The starting design was a nanobody modelled against a bacterial DUF2835 domain-containing protein. Its CDR1 and CDR2 loops lay against one target helix and a nearby loop, while CDR3 ran along a second helix. Structures and binding outcomes here are model predictions, not experimental findings.

Target sequence: MPHYEFRLAISPEQYLAYYKGTIKQVIVTCDNGQRLQFPAALLRQFVSQHGIQGNFELQCDEQGRNATLIRRR

Starting design, numbered sequentially rather than by an antibody scheme: EVQLVESGGGLVRAGGSLRLSCAASLRTSSDTVLILGWFRQDPGKEREFVAAILSSSDVTSYPDSVKGRFTISKDNARNAVYLQMNNLKPEDTAVYYCAVMVLGRGPSDDFDYWGQGTQVTVSS

The predicted pose of the binder on its target:
Amino acid sequence: MPHYEFRLAISPEQYLAYYKGTIKQVIVTCDNGQRLQFPAALLRQFVSQHGIQGNFELQCDEQGRNATLIRRR
Amino acid sequence: EVQLVESGGGLVRAGGSLRLSCAASLRTSSDTVLILGWFRQDPGKEREFVAAILSSSDVTSYPDSVKGRFTISKDNARNAVYLQMNNLKPEDTAVYYCAVMVLGRGPSDDFDYWGQGTQVTVSS
């Protein structure tokens, strides 16, 4: 199962920007240097008053579908 | 159960101003962050984003079409959200909806709660 690891430090202000228009995708640079794009909706569950902070893993099937985002330590 | 009730719509001449209000009844913890927003829609057209504000701060967002003319605000003591609309133009004519997204919950692009809408009509 493909998985991608990356760090996030998204302010609440940056998160709000996903809802002002047509931008609904997040682009991150994984720990291995790859660029990864995924729906902003996956981040919604991790938002707090301090935004989104921490280390994350994205898991998907071999076609890049059915993505699951998991907070790591 | 969340109820959103808009008020303040009406008929106004071009160049005029209106202030929309949205009374919200929300049951959330103090740690919950909300996106409070206004949208508008003309018959036969797609719904258009107008303004948003975070519940936890004064951070706002607007599309270019209304920036500088419209201001979203909130009043925590009254559980209310407002949209001040200045220098109104005929193209601002639409049904205006307030909406709430509850953050910190499962993945979704959709706002969770919507009001019934209030009509704003701007005559030339």
């Amino acid at each position: 199962m493909p998985h991608y690891e990356f760090r996030l430090a998204i302010s609440p202000e940056q998160y709000l920007a996903y809802y002002k228009g047509t931008i609904k995708q997040v682009i991150v640079t994984c720990d291995n240097g790859q660029r990864l794009q995924f729906p902003a909706a996956l981040l919604r569950q991790f938002v707090s008053q301090h935004g989104i902070q921490g280390n994350f893993e994205l898991q998907c099937d071999e076609q890049g579908r059915n993505a699951t985002l998991i907070r790591r330590r | 159960e969340v109820q959103l009730v808009e008020s303040g719509g009406g008929l106004v001449r071009a160049g005029g101003s209106l202030r929309l209000s949205c009374a919200a009844s929300l049951r959330t913890s103090s740690d919950t962050v909300l996106i409070l927003g206004w949208f508008r829609q003309d018959p036969g057209k797609e719904r258009e984003f107008v303004a948003a504000i975070l519940s936890s701060s004064d951070v706002t967002s607007y599309p270019d079409s209304v920036k500088g003319r419209f201001t979203i605000s909130k009043d925590n003591a009254r559980n209310a959200v407002y949209l001040q609309m200045n220098n109104l133009k005929p193209e601002d004519t639409a049904v205006y909806y307030c909406a709430v997204m509850v953050l910190g919950r499962g993945p979704s692009d959709d706002f969770d709660y919507w009001g019934q809408g209030t009509q704003v009509t701007v005559s030339s």

On the target's first helix, Pro12, Tyr15, Leu16 and Tyr19 met mostly nonpolar binder side chains. On the second, Arg44 and Gln45 hydrogen-bonded to the CDR3 backbone, and the target's Val47 to Gln49 formed the loop beyond. Every edit below was to the binder, and each candidate was compared with the working design, the best so far.

The first candidate changed isoleucine 35 to proline and aspartate 109 to lysine. Ile35 had rested against the target's Tyr15, Leu16 and Tyr19, while Asp109 grazed Tyr19, Lys24 and Ala41. The pair was predicted to make a poorer binder, with no reliable pose. Proline may have distorted the backbone, or lysine may have repelled the target's Lys24.

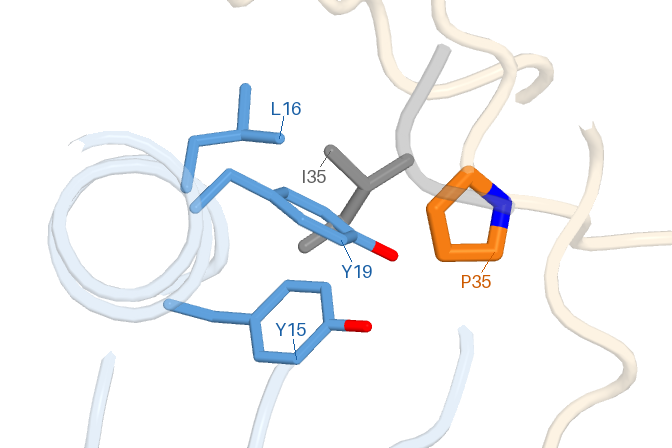
Isoleucine 35 to proline beside target Tyr15, Leu16 and Tyr19, with the old side chain gray, the new one orange and target residues blue. Throughout, dashed lines are the polar contacts of just the one model drawn; only those that persist from model to model count as bonds in the text.

Next came glycine 104 to leucine, arginine 105 to lysine, glycine 106 to glutamate and serine 108 to glutamine. This CDR3 stretch had bonded through its backbone to the target's Arg44 and Gln45. The edits impaired modelled binding and left the placement uncertain. Glycine allows bends that other residues resist, so replacing two may have reshaped the loop.

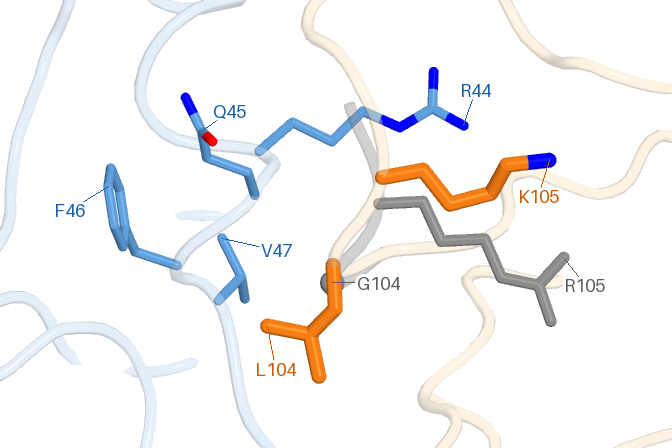
Glycine 104 to leucine and arginine 105 to lysine, near target Arg44, Gln45 and Val47.

Another candidate combined leucine 54 to phenylalanine, arginine 105 to leucine, serine 108 to glycine and aspartate 110 to glutamate. Leu54 had covered the target's Pro12 and Leu16, and the others bonded to Gln45 or Arg44. Predicted binding was on par with the working design. Phe54 also reached Val47 and Gly108 bonded to Ala41, but the Gln45 bond and some packing against Tyr15 and Tyr19 disappeared, perhaps cancelling the gains.

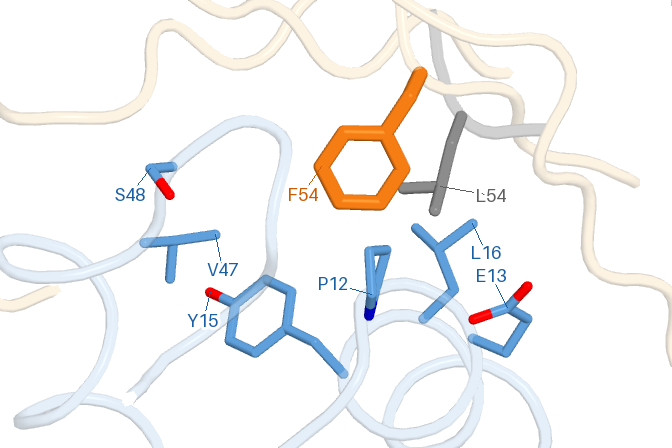
Leucine 54 to phenylalanine, among target Pro12, Leu16 and Val47.

Valine 33 to serine, leucine 103 to valine and aspartate 110 to leucine followed. Val33 had touched the target's Ser48 and Gln49, Leu103 met Tyr15 and Val47, and Asp110's backbone bonded to Arg44. The computed complex was likely looser, and no dependable pose emerged. Smaller side chains at 33 and 103 plausibly left gaps.

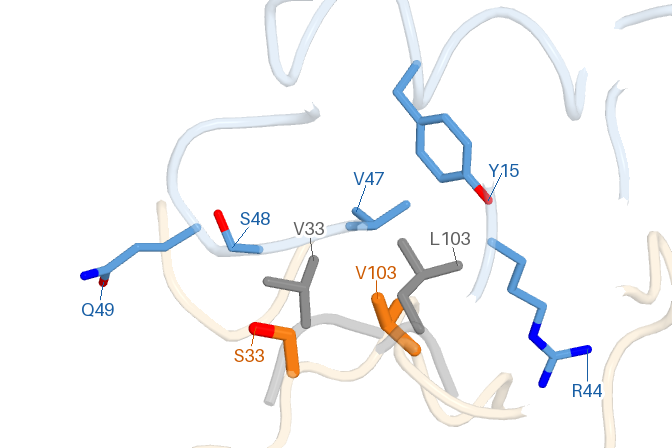
Leucine 103 to valine and valine 33 to serine, with target Tyr15, Val47, Ser48 and Gln49.

The next edits were threonine 28 to isoleucine, valine 33 to leucine, valine 59 to serine and serine 61 to glutamate. Thr28 had no steady contact, Val33 met the target's Ser48 and Gln49, Val59 met Glu13, and Ser61 met Leu16. This variant was predicted to engage more strongly and became the working design. Ser59 hydrogen-bonded to Glu13, and Glu61 extended to Ala17 and Lys20, while Leu33 kept valine's partners and Ile28 stayed clear. Polar groups probably suited this helix's charged residues, though no edit was tested alone.

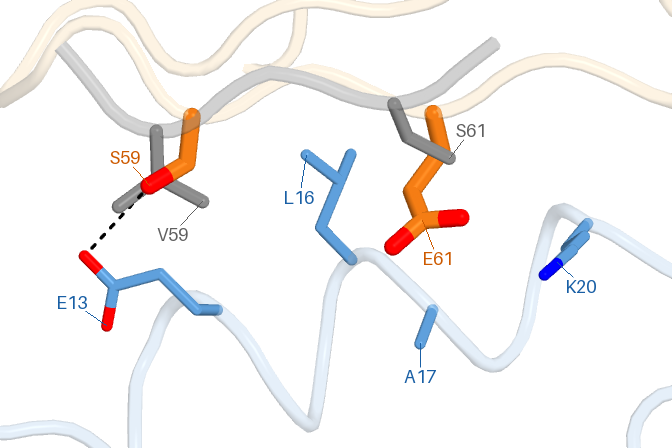
Serine 61 to glutamate and valine 59 to serine, facing target Glu13, Leu16, Ala17 and Lys20.

Serine 57 to tyrosine was then paired with aspartate 110 to glutamate. Ser57 had only brushed the target's Glu13, and Asp110's backbone held Arg44. Predicted affinity rose greatly, and both edits were carried forward. Tyr57 lay against Pro12 and hydrogen-bonded to the target's Gln49 backbone, and the binder's Asp31 and Ser56 also gained bonds to Gln49. Glu110 merely kept the existing bond, so the likelier contributor was tyrosine, whose ring and hydroxyl could bridge helix and loop.

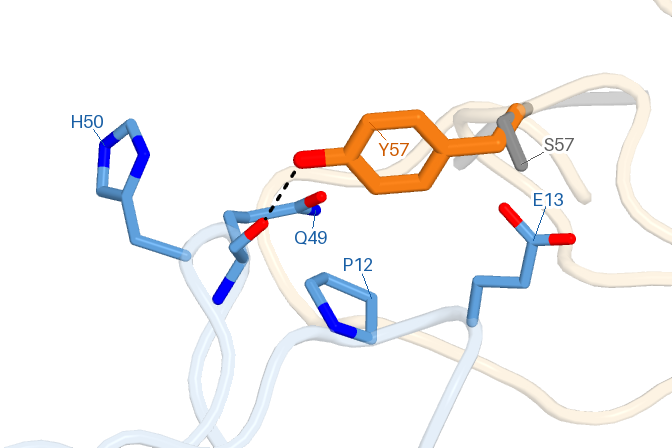
Serine 57 to tyrosine, near target Pro12, Glu13 and Gln49.

Threonine 32 to proline and proline 107 to serine altered a faint contact with the target's Gln49 and a firmer one with Leu42. Predicted binding was essentially unchanged, and the working design stayed. Ser107 still met Leu42, and the CDR3 backbone gained bonds to Val47 and Arg44. However, the binder's Ser30 and Asp31 lost their bonds to Gln49, suggesting a trade between loops.

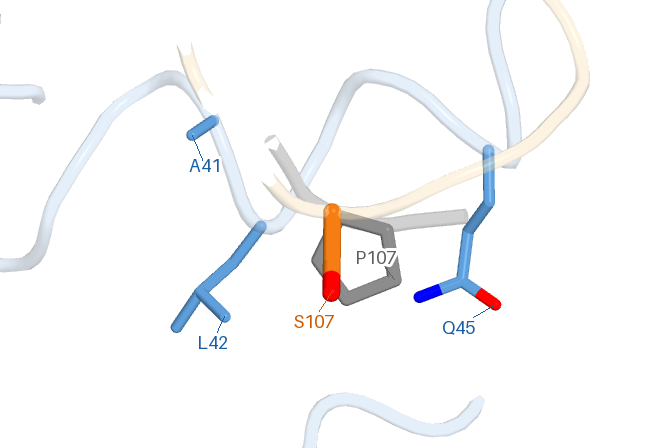
Proline 107 to serine, beside target Ala41, Leu42 and Gln45.

The following candidate carried aspartate 31 to isoleucine, isoleucine 35 to leucine and leucine 103 to isoleucine. Asp31's backbone had bonded to the target's Gln49, while Ile35 and Leu103 shared the surface around Tyr15. Modelled binding was severely impaired, without a trustworthy pose. Leucine and isoleucine differ only in branching, so exact shape may matter here, although the edit at 31 could also have been responsible.

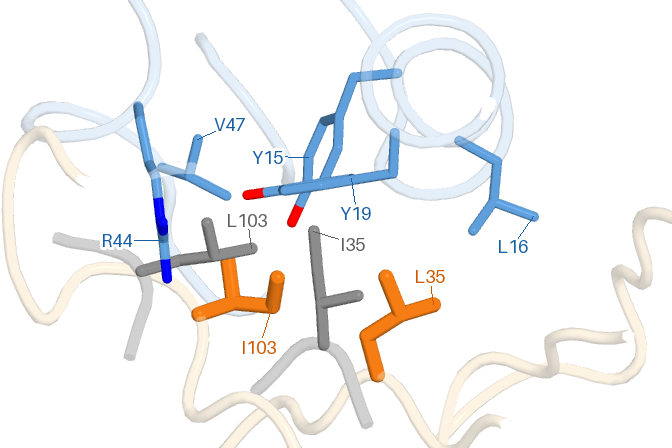
Isoleucine 35 to leucine and leucine 103 to isoleucine, against target Tyr15, Leu16, Tyr19 and Val47.

Leucine 54 to isoleucine, serine 59 to threonine, threonine 60 to valine and aspartate 109 to leucine came together. Leu54 had met the target's Pro12 and Leu16, Ser59 met Glu13, and the other two made glancing contacts. The result was predicted to be far inferior. The CDR2 replacements kept their partners and Leu109 settled against Tyr19, Ala40 and Ala41, but Asp31 and Ser56 lost their bonds to Gln49. Added nonpolar contact apparently did not compensate.

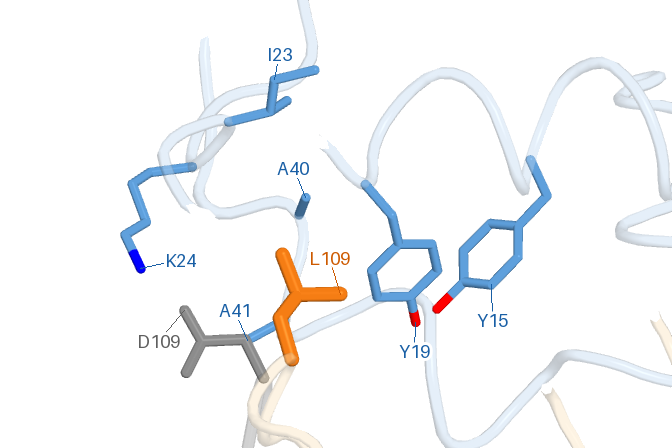
Aspartate 109 to leucine, near target Tyr19, Lys24, Ala40 and Ala41.

Threonine 32 to proline and proline 107 to serine returned, now with aspartate 31 to glycine. The old residues had, respectively, skimmed the target's Gln49, touched Leu42 and bonded to Gln49. The complex was predicted to be tighter, and this became the working design. CDR3 again gained backbone bonds to Val47 and Arg44, although Ser30 and Arg105 lost theirs to Gln49 and Gln45. This time position 31 kept its Gln49 bond. Only Gly31 distinguished this candidate from the earlier pair, so its flexibility plausibly let CDR1 accommodate Pro32.

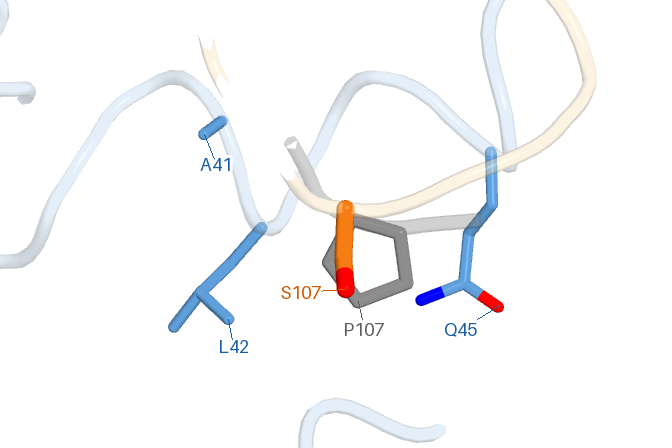
Proline 107 to serine, with target Ala41, Leu42 and Gln45.

Leucine 33 to isoleucine and glycine 104 to proline were tried next. Leu33 had leaned on the target's Ser48 and Gln49, and Gly104 bonded to the backbones of Arg44 and Val47. Predicted engagement was much weaker, with no settled pose. Proline is rigid and lacks an amide hydrogen, so it may have disrupted that backbone pairing.

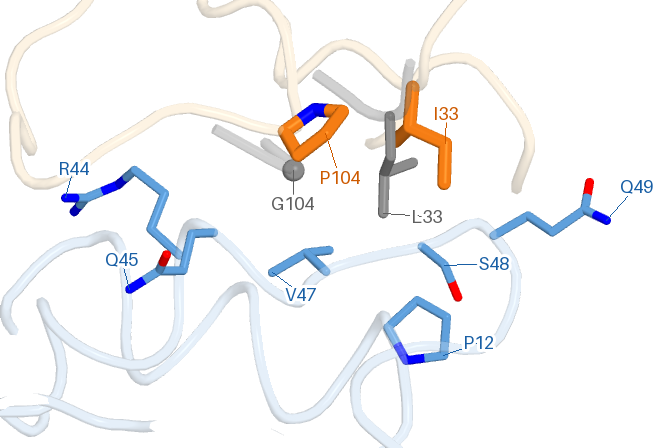
Leucine 33 to isoleucine and glycine 104 to proline, near target Arg44, Val47, Ser48 and Gln49.

Glycine 104 to alanine was combined with arginine 105 to tyrosine. Both old backbones had bonded to the target's Arg44, with Arg105 also bringing a like charge close to it. Predicted affinity fell sharply, and the binder could not be placed reliably. Even a methyl group at 104 may have been too much, though tyrosine's effect was not separated.

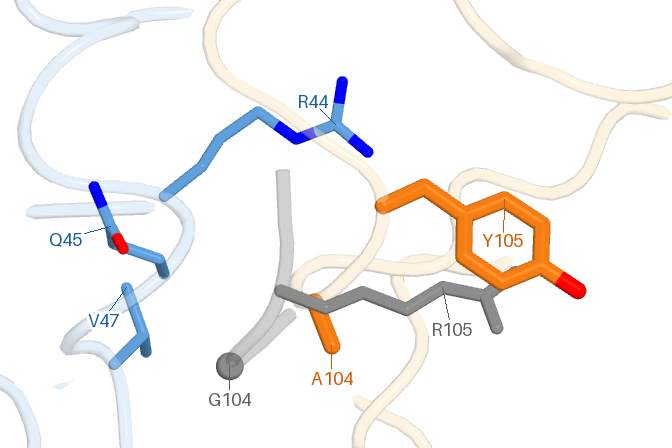
Glycine 104 to alanine and arginine 105 to tyrosine, by target Arg44, Gln45 and Val47.

Another candidate joined tyrosine 57 to phenylalanine, glycine 104 to aspartate and aspartate 112 to glutamate. Tyr57 had bridged the target's Pro12 and Gln49, Gly104 paired with Arg44 and Val47, and Asp112 formed a salt bridge with Arg44. The prediction was a far poorer binder of uncertain placement. Removing the hydroxyl, crowding position 104 or lengthening the acid could each have contributed.

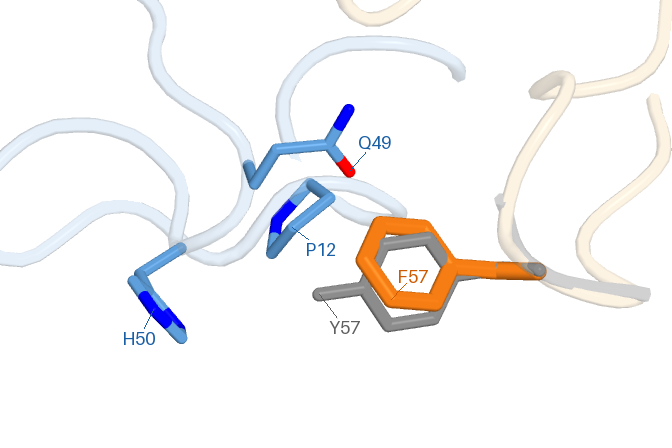
Tyrosine 57 to phenylalanine, overlaid on the earlier pose with target Pro12, Gln49 and His50.

Glycine 104 to aspartate reappeared with methionine 101 to leucine, serine 107 to phenylalanine and glutamate 110 to glutamine. Met101 had touched the target's Tyr19 and Arg44, Gly104 and Glu110 bonded to Arg44, and Ser107 sat lightly nearby. Computed binding suffered badly, again without a credible pose. Every replacement of Gly104 had coincided with such a loss, implicating it without isolating it.

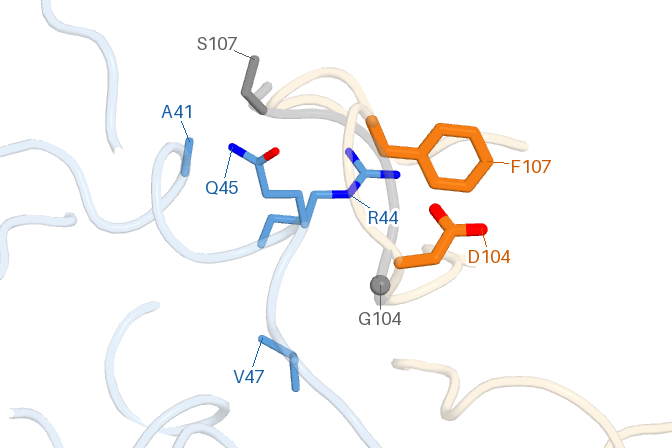
Glycine 104 to aspartate and serine 107 to phenylalanine, overlaid on the earlier pose with target Ala41, Arg44, Gln45 and Val47.

Serine 107 to threonine and serine 108 to tyrosine followed. Ser107 had skimmed the target's Ala41, Leu42 and Arg44, and Ser108's backbone bonded to Arg44. Predicted binding was comparable, so the working design stayed. Thr107 met Leu42 and Gln45, Tyr108 kept the backbone bond, and Asp109 gained a salt bridge with the target's Lys24. These added contacts brought no clear benefit.

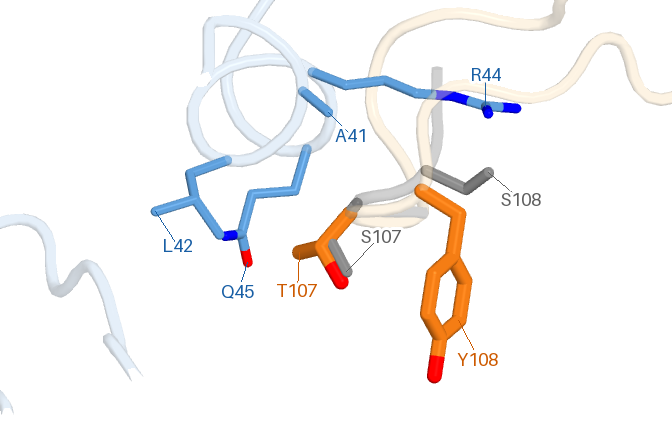
Serine 107 to threonine and serine 108 to tyrosine, along target Ala41, Leu42, Arg44 and Gln45.

Serine 56 to tyrosine and aspartate 112 to histidine replaced a hydrogen-bond partner of the target's Gln49 and the salt-bridge partner of Arg44. The modelled complex was likely much looser, and its arrangement was unresolved. Histidine lacks the negative charge that complemented Arg44, and tyrosine may have been too bulky beside Gln49.

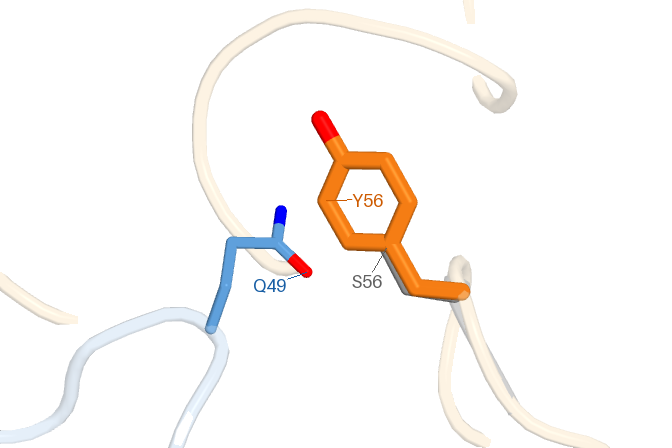
Serine 56 to tyrosine, overlaid on the earlier pose with target Gln49.

Leucine 33 to methionine, serine 56 to leucine and serine 59 to arginine came next. Leu33 had touched the target's Ser48 and Gln49, Ser56 bonded to Gln49, and Ser59 met Glu13. This variant was predicted to engage less strongly. Met33 traded Ser48 for Pro12, and Arg59 formed a salt bridge with Glu13, but positions 31 and 56 both lost their Gln49 bonds. Those losses probably outweighed the new charge pair.

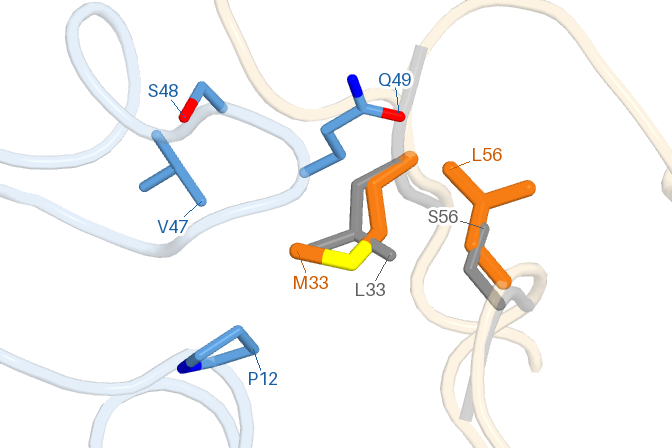
Leucine 33 to methionine and serine 56 to leucine, near target Pro12, Ser48 and Gln49.

The best design overall was the working design that had gained Gly31, Pro32 and Ser107, on top of Ile28, Leu33, Tyr57, Ser59, Glu61 and Glu110. It was predicted to bind far better than the start, with moderate confidence in its interface.

Final design: EVQLVESGGGLVRAGGSLRLSCAASLRISSGPLLILGWFRQDPGKEREFVAAILSSYDSTEYPDSVKGRFTISKDNARNAVYLQMNNLKPEDTAVYYCAVMVLGRGSSDEFDYWGQGTQVTVSS

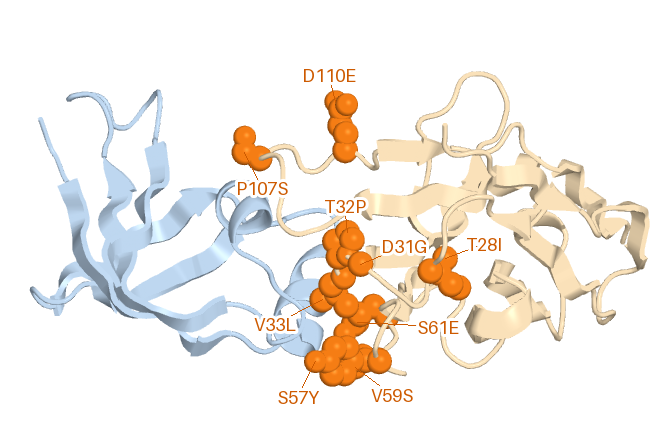
The final complex, with the target pale blue, the binder pale orange and side chains differing from the start as orange spheres.

The predictions favored a binder that held three parts of this target. The nonpolar surface of Pro12, Tyr15, Leu16, Tyr19 and Val47 suited the binder's Ile35, Leu54, Met101 and Leu103, with polar Ser59 and Glu61 facing the target's Glu13 and Lys20. The target's Gln49 favored hydrogen bonds from a flexible Gly31, a small Ser56 and the hydroxyl of Tyr57, with Leu33 alongside. The target's Arg44 favored a run of CDR3 backbone bonds, with glycine at 104 and a salt bridge from Asp112, while positions 107 and 108 tolerated some variety.

Because edits came in groups, the cautions are inferences. The predictions argued against any side chain at 104, altered shapes at 35 and 103, bulk at 56, replacing Asp112, and giving up the Gln49 bonds for contacts elsewhere.